The starting design is a 67-residue helical minibinder, and its target is a C40 family peptidase from Gammaproteobacteria.

Target: MPQERNGARPDFERQGAPVSRARSDLIRVTARQIGTPYRYGGTGGKGFDCSGLVYYAHRQIGVEVPRTAAEQWRSAYALQRRHLVPGDLLFFNLDGRKTSHVGIYEGGGMFIHAPSSGKKVSRASLDNPFWRERIVGVRTFL

Starting binder: DERARLRRAFRRFLRRYRLGVDIADVDVAALLRIVRANPGLSDRQVYQVYEAGDNDRDIARLARRLQ

Predicted starting complex, target first:
Amino acid sequence: MPQERNGARPDFERQGAPVSRARSDLIRVTARQIGTPYRYGGTGGKGFDCSGLVYYAHRQIGVEVPRTAAEQWRSAYALQRRHLVPGDLLFFNLDGRKTSHVGIYEGGGMFIHAPSSGKKVSRASLDNPFWRERIVGVRTFL
Amino acid sequence: DERARLRRAFRRFLRRYRLGVDIADVDVAALLRIVRANPGLSDRQVYQVYEAGDNDRDIARLARRLQ
């Protein structure tokens, strides 16, 4: 991930710089899935699990990524949290396993994810300490 | 009634914060239990506790941290 800013800044520091076309496309295709049900093992129109949404959204923009959250974690490029930008992937530990959940950061402290059974693709906020404290890393395939 | 009022309040909250969550998918009884147990929380904080409750064994601890 190239760093194009003029000095040290808070976690989202790209002032005035546009988000890349690939990243804005990734966010757009992900956001179109808001309201789609969670489905364990899902990667398409009938529903997604968390890594299935990431898999689907990347394929829509021509980027091949692994299917599972663990594989996505291992193969994605690691980033520093202080350099979080829209389009980055947020990896979480929800149940004691290092990479039990993943979402797509859309900017403004918000991410899009397929949360769990009985719920639907939706936004969540990093203002919630529950999410913030469970981040294990920030990574990208772009 | 109390649940209906809470449902209306949280419909407005979900829309205001653009979460993309339909109020029909929210367990309003769970929201009510959180509100009753934690009278000092704002609607946002109540929702934060609600959101974590599927994945956190100590909801009371989270609620105290938010106050």

Every structure and binding outcome here is a computer prediction, and none has been measured. A binder loop lies against the target's Lys120 and Arg123, while helices 3 and 4 and the loop between them cover the target's Asn128 to Arg134. Each mutant carries one swap and is compared with the best design so far, which stays in place unless a swap is kept.

## Mutant 1

The binder's loop residue Val21 grazes the target's Ser122. What do you predict for target engagement with serine in place of Val21?

Result: Probably much weaker engagement. No reliable pose emerges. So slight a contact hardly explains this; valine may help shape the loop.

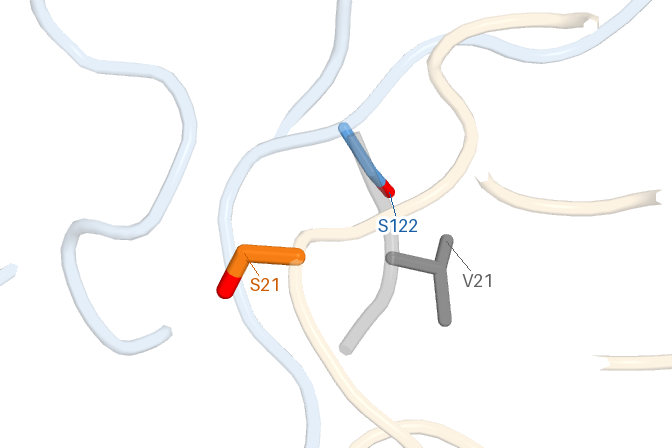
Serine in place of Val21, overlaid on the earlier pose near Ser122, with the old side chain gray, the new orange and the target blue. Throughout, dashed lines are the polar contacts of just the one model drawn; the description keeps to bonds found in a majority of the models.

## Mutant 2

Glu51, in binder helix 3, hydrogen-bonds to the target's Asn128 and Trp131 and rests against the latter. How does aspartate in place of Glu51 alter recognition?

Result: Predicted recognition worsens. Only the hydrogen bond to Trp131 survives. Aspartate keeps the charge but seems too short to reach both partners.

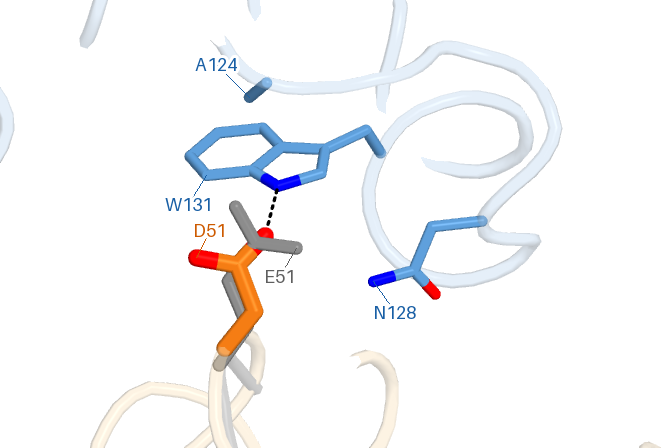
Aspartate in place of Glu51, with target Ala124, Asn128 and Trp131.

## Mutant 3

Should we expect lysine in place of Glu51, the partner of target Asn128 and Trp131, to change binding?

Result: Yes, predicted binding is far worse, with no dependable pose. Lysine reverses the charge and cannot accept hydrogen bonds, which this site probably requires.

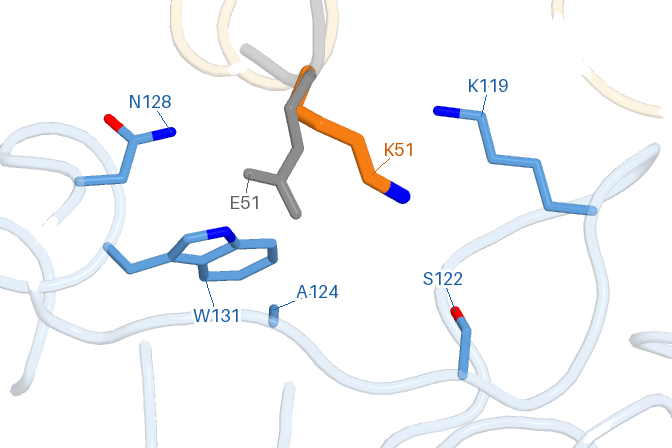
Lysine in place of Glu51, overlaid on the earlier pose near target Lys119, Asn128 and Trp131.

## Mutant 4

Gln48, in binder helix 3, touches the target's Asn128 and shares a backbone hydrogen bond with it. What does phenylalanine in place of Gln48 mean for engagement?

Result: Probably stronger engagement, and the swap is kept. The hydrogen bond remains, the ring lies across target Ser125, Asp127 and Asn128, and binder Arg44 now leans on Asp127. A broad, flat side chain apparently covers this polar surface better.

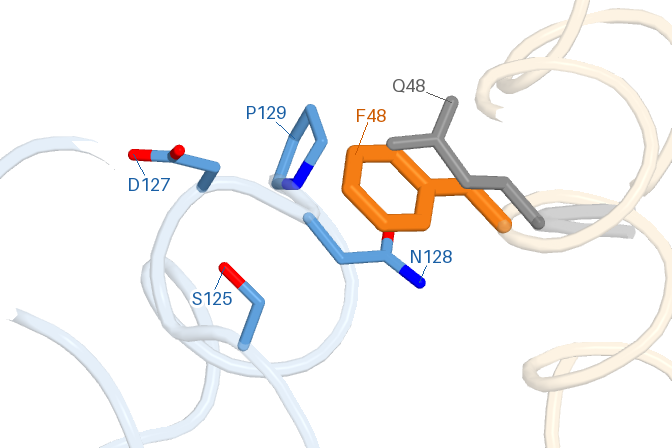
Phenylalanine in place of Gln48, with target Ser125, Asp127, Asn128 and Pro129.

## Mutant 5

Arg44, also in binder helix 3, forms a salt bridge with the target's Asp127. How does tyrosine in place of Arg44 affect recognition?

Result: Predicted recognition worsens sharply. The binder shifts, and tyrosine only brushes target Ser125 and Asp127. Losing the charge pair is the likely cause.

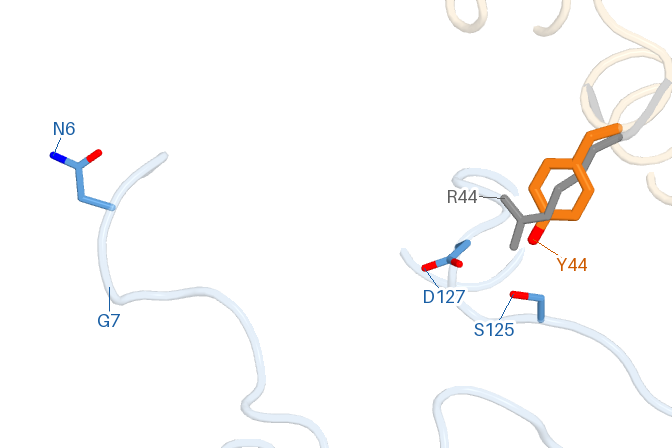
Tyrosine in place of Arg44, with target Ser125 and Asp127.

## Mutant 6

Arg16, in binder helix 1, has no lasting contact with the target. Should histidine in place of Arg16 leave binding intact, or change it?

Result: Predicted binding stays about the same. Histidine finds no steady partner either, so the interface has little to gain or lose.

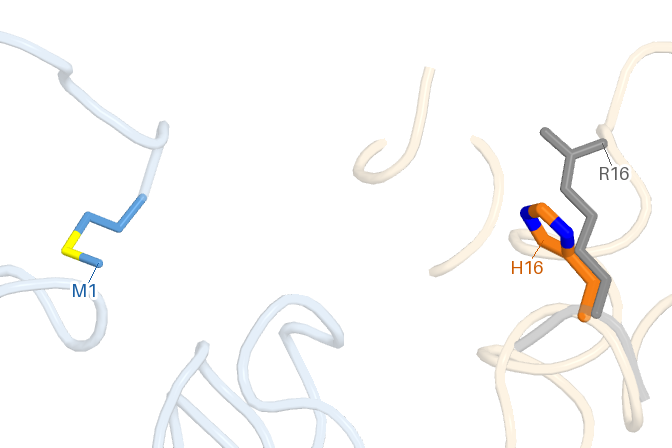
Histidine in place of Arg16, with target Met1.

## Mutant 7

The binder's loop residue Val26 makes no consistent target contact. What do you predict for isoleucine in place of Val26?

Result: Probably no real change in engagement. Isoleucine adds one carbon and likewise stays off the target.

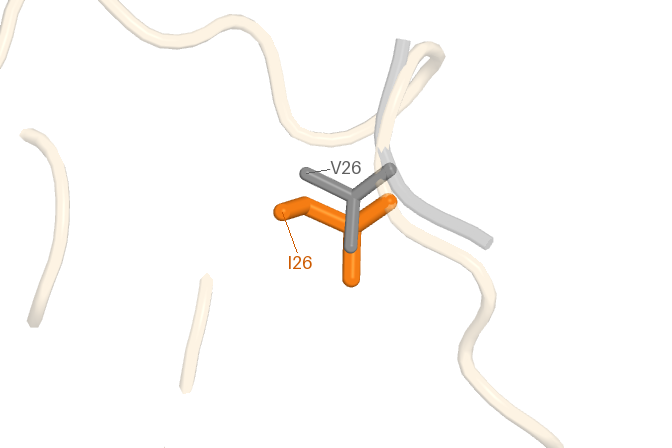
Isoleucine in place of Val26, with no target residue near enough to draw.

## Mutant 8

Asp56, in the loop after binder helix 3, touches the target's Phe130 and forms a salt bridge with Arg134. How does asparagine in place of Asp56 alter recognition?

Result: Predicted recognition is essentially unchanged. The similarly shaped amide keeps the Phe130 contact but loses the salt bridge, which therefore seems to contribute little.

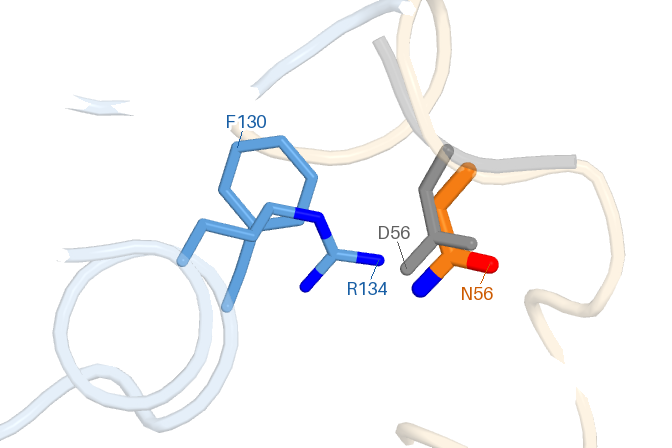
Asparagine in place of Asp56, with target Phe130 and Arg134.

## Mutant 9

The binder's loop residue Leu19 rests on the target's Arg123, and their backbones share a hydrogen bond. Should we expect glutamine in place of Leu19 to change binding?

Result: Yes, predicted binding is much worse. Glutamine still touches Arg123, but the backbone bond goes and the binder moves. Despite new contacts elsewhere, binder Asp25, Arg44 and Phe48 each lose some packing. Leucine's nonpolar side chain may hold the loop in register.

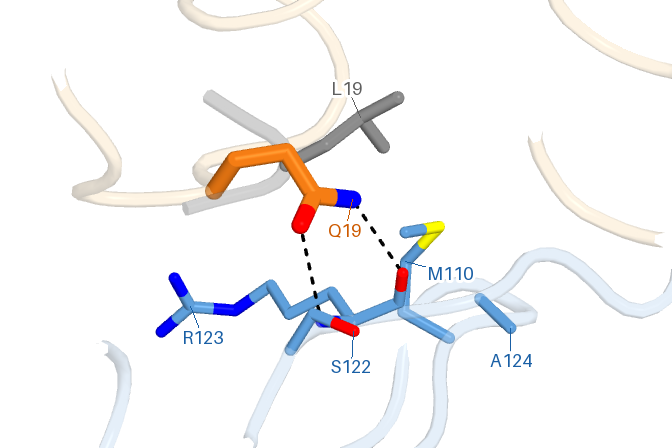
Glutamine in place of Leu19, with target Met110, Ser122, Arg123 and Ala124.

## Mutant 10

What follows for engagement with phenylalanine in place of Glu51, which hydrogen-bonds to target Asn128 and Trp131?

Result: Probably far weaker engagement. The binder finds no convincing pose. A bulky ring cannot replace those hydrogen bonds and may crowd the site.

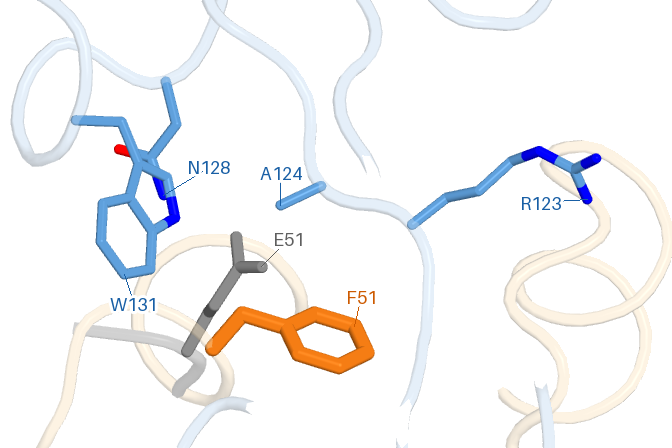
Phenylalanine in place of Glu51, overlaid on the earlier pose near target Asn128 and Trp131.

## Mutant 11

The binder's loop residue Gly20 lightly touches target Ile34, Gly35, Val121 and Ser122. How does proline in place of Gly20 alter recognition?

Result: Predicted recognition worsens greatly. In a shifted pose, proline meets target Met110 and Arg123 and gains a backbone hydrogen bond to Arg123, but binder Arg18 and Leu19 lose theirs. Its rigid ring probably forbids the shape glycine allows.

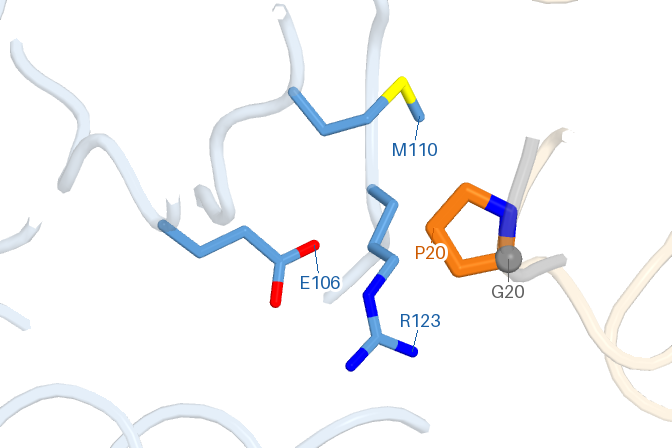
Proline in place of Gly20, with the old binder overlaid on the new pose near target Met110 and Arg123.

## Mutant 12

Arg18, in the same binder loop, shares a backbone hydrogen bond with the target's Arg123. Should tyrosine in place of Arg18 leave binding intact?

Result: No, predicted binding is far worse. Tyrosine settles against target Met110, Ala124 and Ser125, while the backbone bond disappears, as does a salt bridge from binder Asp54 to target Lys119. The added packing seems a poor trade for those polar links.

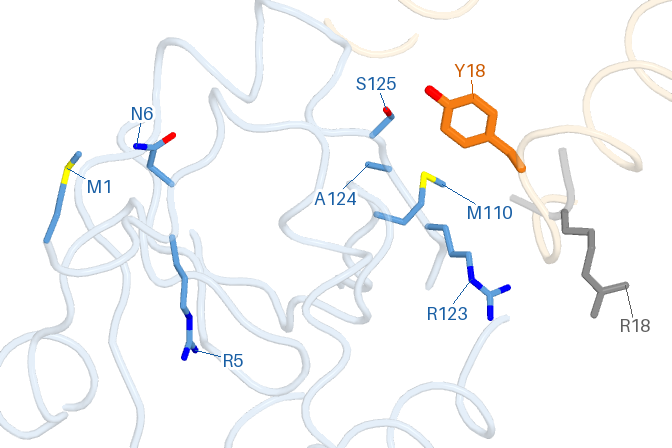
Tyrosine in place of Arg18, with target Met110, Arg123, Ala124 and Ser125.

## Mutant 13

Leu62, in binder helix 4, sits against the target's Pro129. What do you predict for phenylalanine in place of Leu62?

Result: Probably about the same engagement. The ring reaches target Phe130 too, but binder Phe48 loses target Ser125 and binder Glu51 loses target Trp131. Gains and losses may cancel.

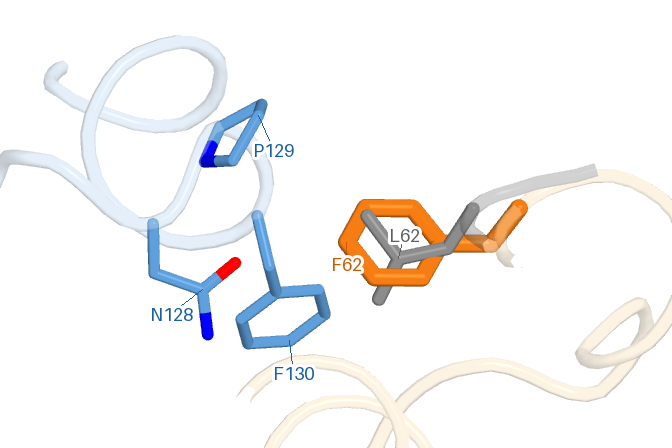
Phenylalanine in place of Leu62, with target Asn128, Pro129 and Phe130.

## Mutant 14

Ala52, in binder helix 3, fits against the target's Phe130. How does proline in place of Ala52 affect recognition?

Result: Predicted recognition is much poorer, and the pose becomes uncertain. Proline lacks the backbone NH a helix needs, so it probably distorts this contact-rich helix.

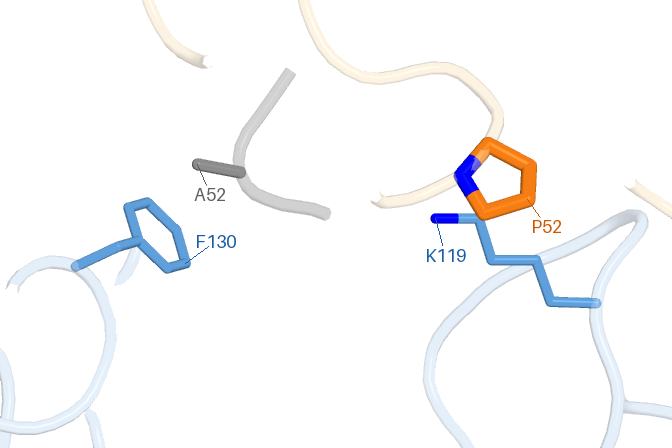
Proline in place of Ala52, overlaid on the earlier pose near target Lys119 and Phe130.

## Mutant 15

Should we expect arginine in place of Glu51, beside target Asn128 and Trp131, to preserve binding or change it?

Result: Predicted binding changes greatly for the worse, leaving no trustworthy pose. Taken with aspartate, lysine and phenylalanine, this suggests the site needs both glutamate's carboxylate and its length.

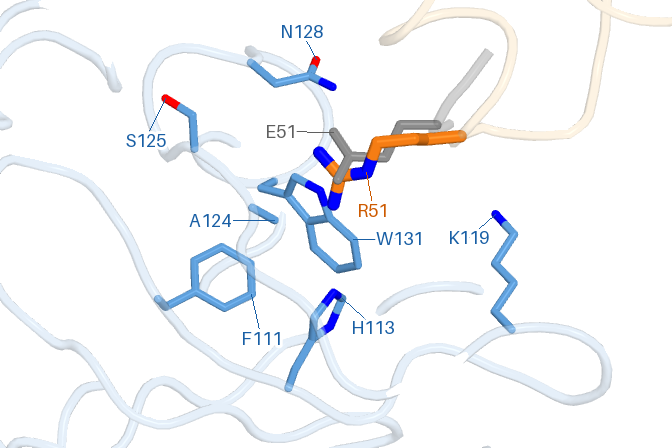
Arginine in place of Glu51, overlaid on the earlier pose near target Lys119, Asn128 and Trp131.

## Mutant 16

Binder Arg16 has no regular partner on the target. What does threonine in place of Arg16 mean for engagement?

Result: Probably little change in engagement. Threonine also has none. Elsewhere, binder Asp58 pairs with target Arg134 and binder Asn55 leaves target Phe130, with no evident net effect.

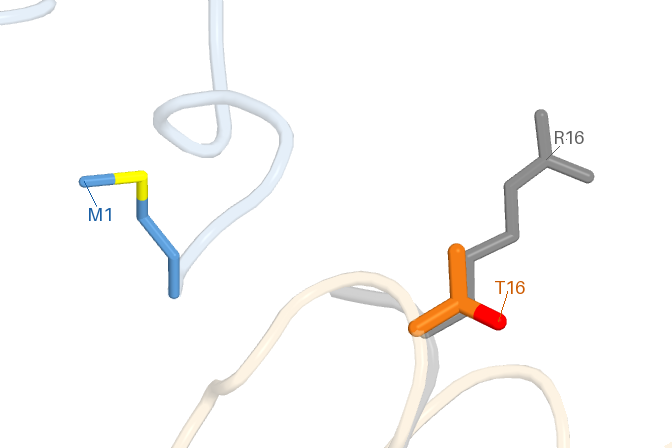
Threonine in place of Arg16, with target Met1.

## Mutant 17

Binder Phe48 covers target Ser125, Asp127 and Asn128. How does glutamate in place of Phe48 alter recognition?

Result: Predicted recognition falls steeply, with no well-defined pose. The swap removes the ring and brings a negative charge near Asp127, which probably repels it.

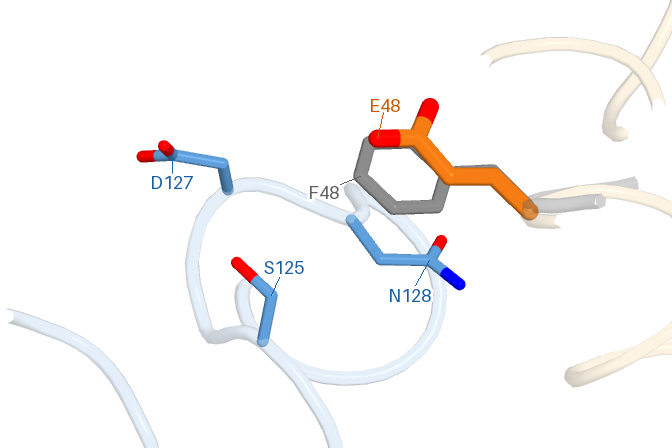
Glutamate in place of Phe48, with target Ser125, Asp127 and Asn128.

## Mutant 18

Asn55, in binder helix 3, touches only the target's Phe130. Should we expect tryptophan in place of Asn55 to change binding?

Result: Yes, predicted binding improves, and the swap is kept. Tryptophan contacts target Leu94, Pro115, Ser116, Phe130 and Trp131, and binder Asp54 gains a hydrogen bond to Ser116. The large ring appears to fill a mostly nonpolar pocket that asparagine leaves open.

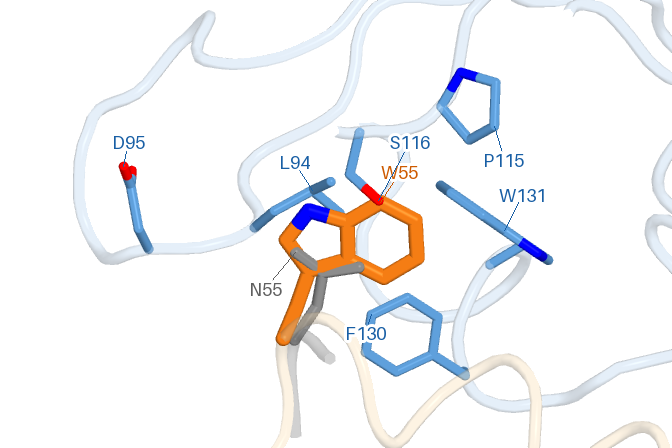
Tryptophan in place of Asn55, with target Leu94, Pro115, Ser116, Phe130 and Trp131.

## Mutant 19

With Trp55 present, binder Phe48 still spans target Ser125, Asp127 and Asn128. What do you predict for glutamate in place of Phe48 now?

Result: Probably much weaker engagement. This time a pose holds, perhaps thanks to Trp55, but glutamate retains only the Asn128 contacts. Hydrogen bonds from binder Arg44 to target Ser125 and binder Asp54 to target Ser116 vanish. Lost coverage and repulsion from Asp127 remain the likely reasons.

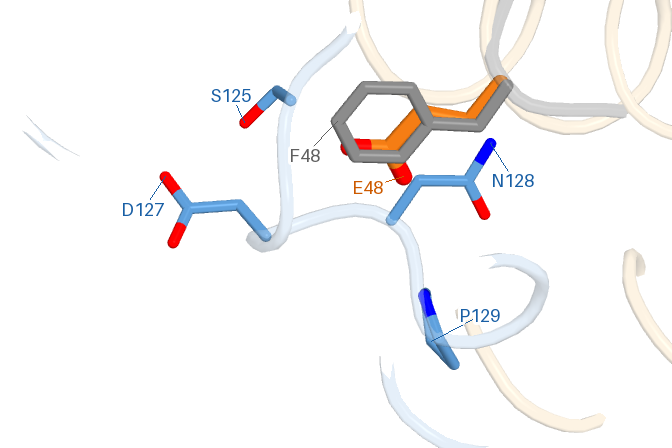
Glutamate in place of Phe48, with target Ser125, Asp127, Asn128 and Pro129.

## What this target wants

The best design overall has phenylalanine in place of Gln48 and tryptophan in place of Asn55. It has a confidently modelled interface and is predicted to bind far better than the start.

Final binder: DERARLRRAFRRFLRRYRLGVDIADVDVAALLRIVRANPGLSDRQVYFVYEAGDWDRDIARLARRLQ

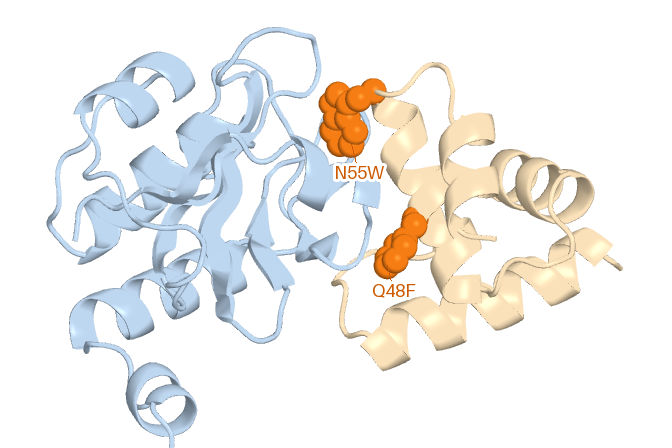
The final complex, with the target pale blue, the binder pale orange and the changed side chains as orange spheres.

The predictions favor an interface built on binder helix 3: arginine at 44 for target Asp127, an aromatic ring at 48 over target Ser125, Asp127 and Asn128, glutamate at 51 for target Asn128 and Trp131, and tryptophan at 55 in the pocket beside target Phe130. They also favor keeping the binder's Arg18, Leu19, Gly20 and Val21, a loop whose backbone bonds to target Arg123.

Binder positions 16, 26, 56 and 62 tolerate the swaps tried, without predicted gain. The changes to avoid are proline at 20 or 52, negative charge at 48, a shorter, positive or aromatic side chain at 51, tyrosine at 18 or 44, and polar replacements at 19 or 21.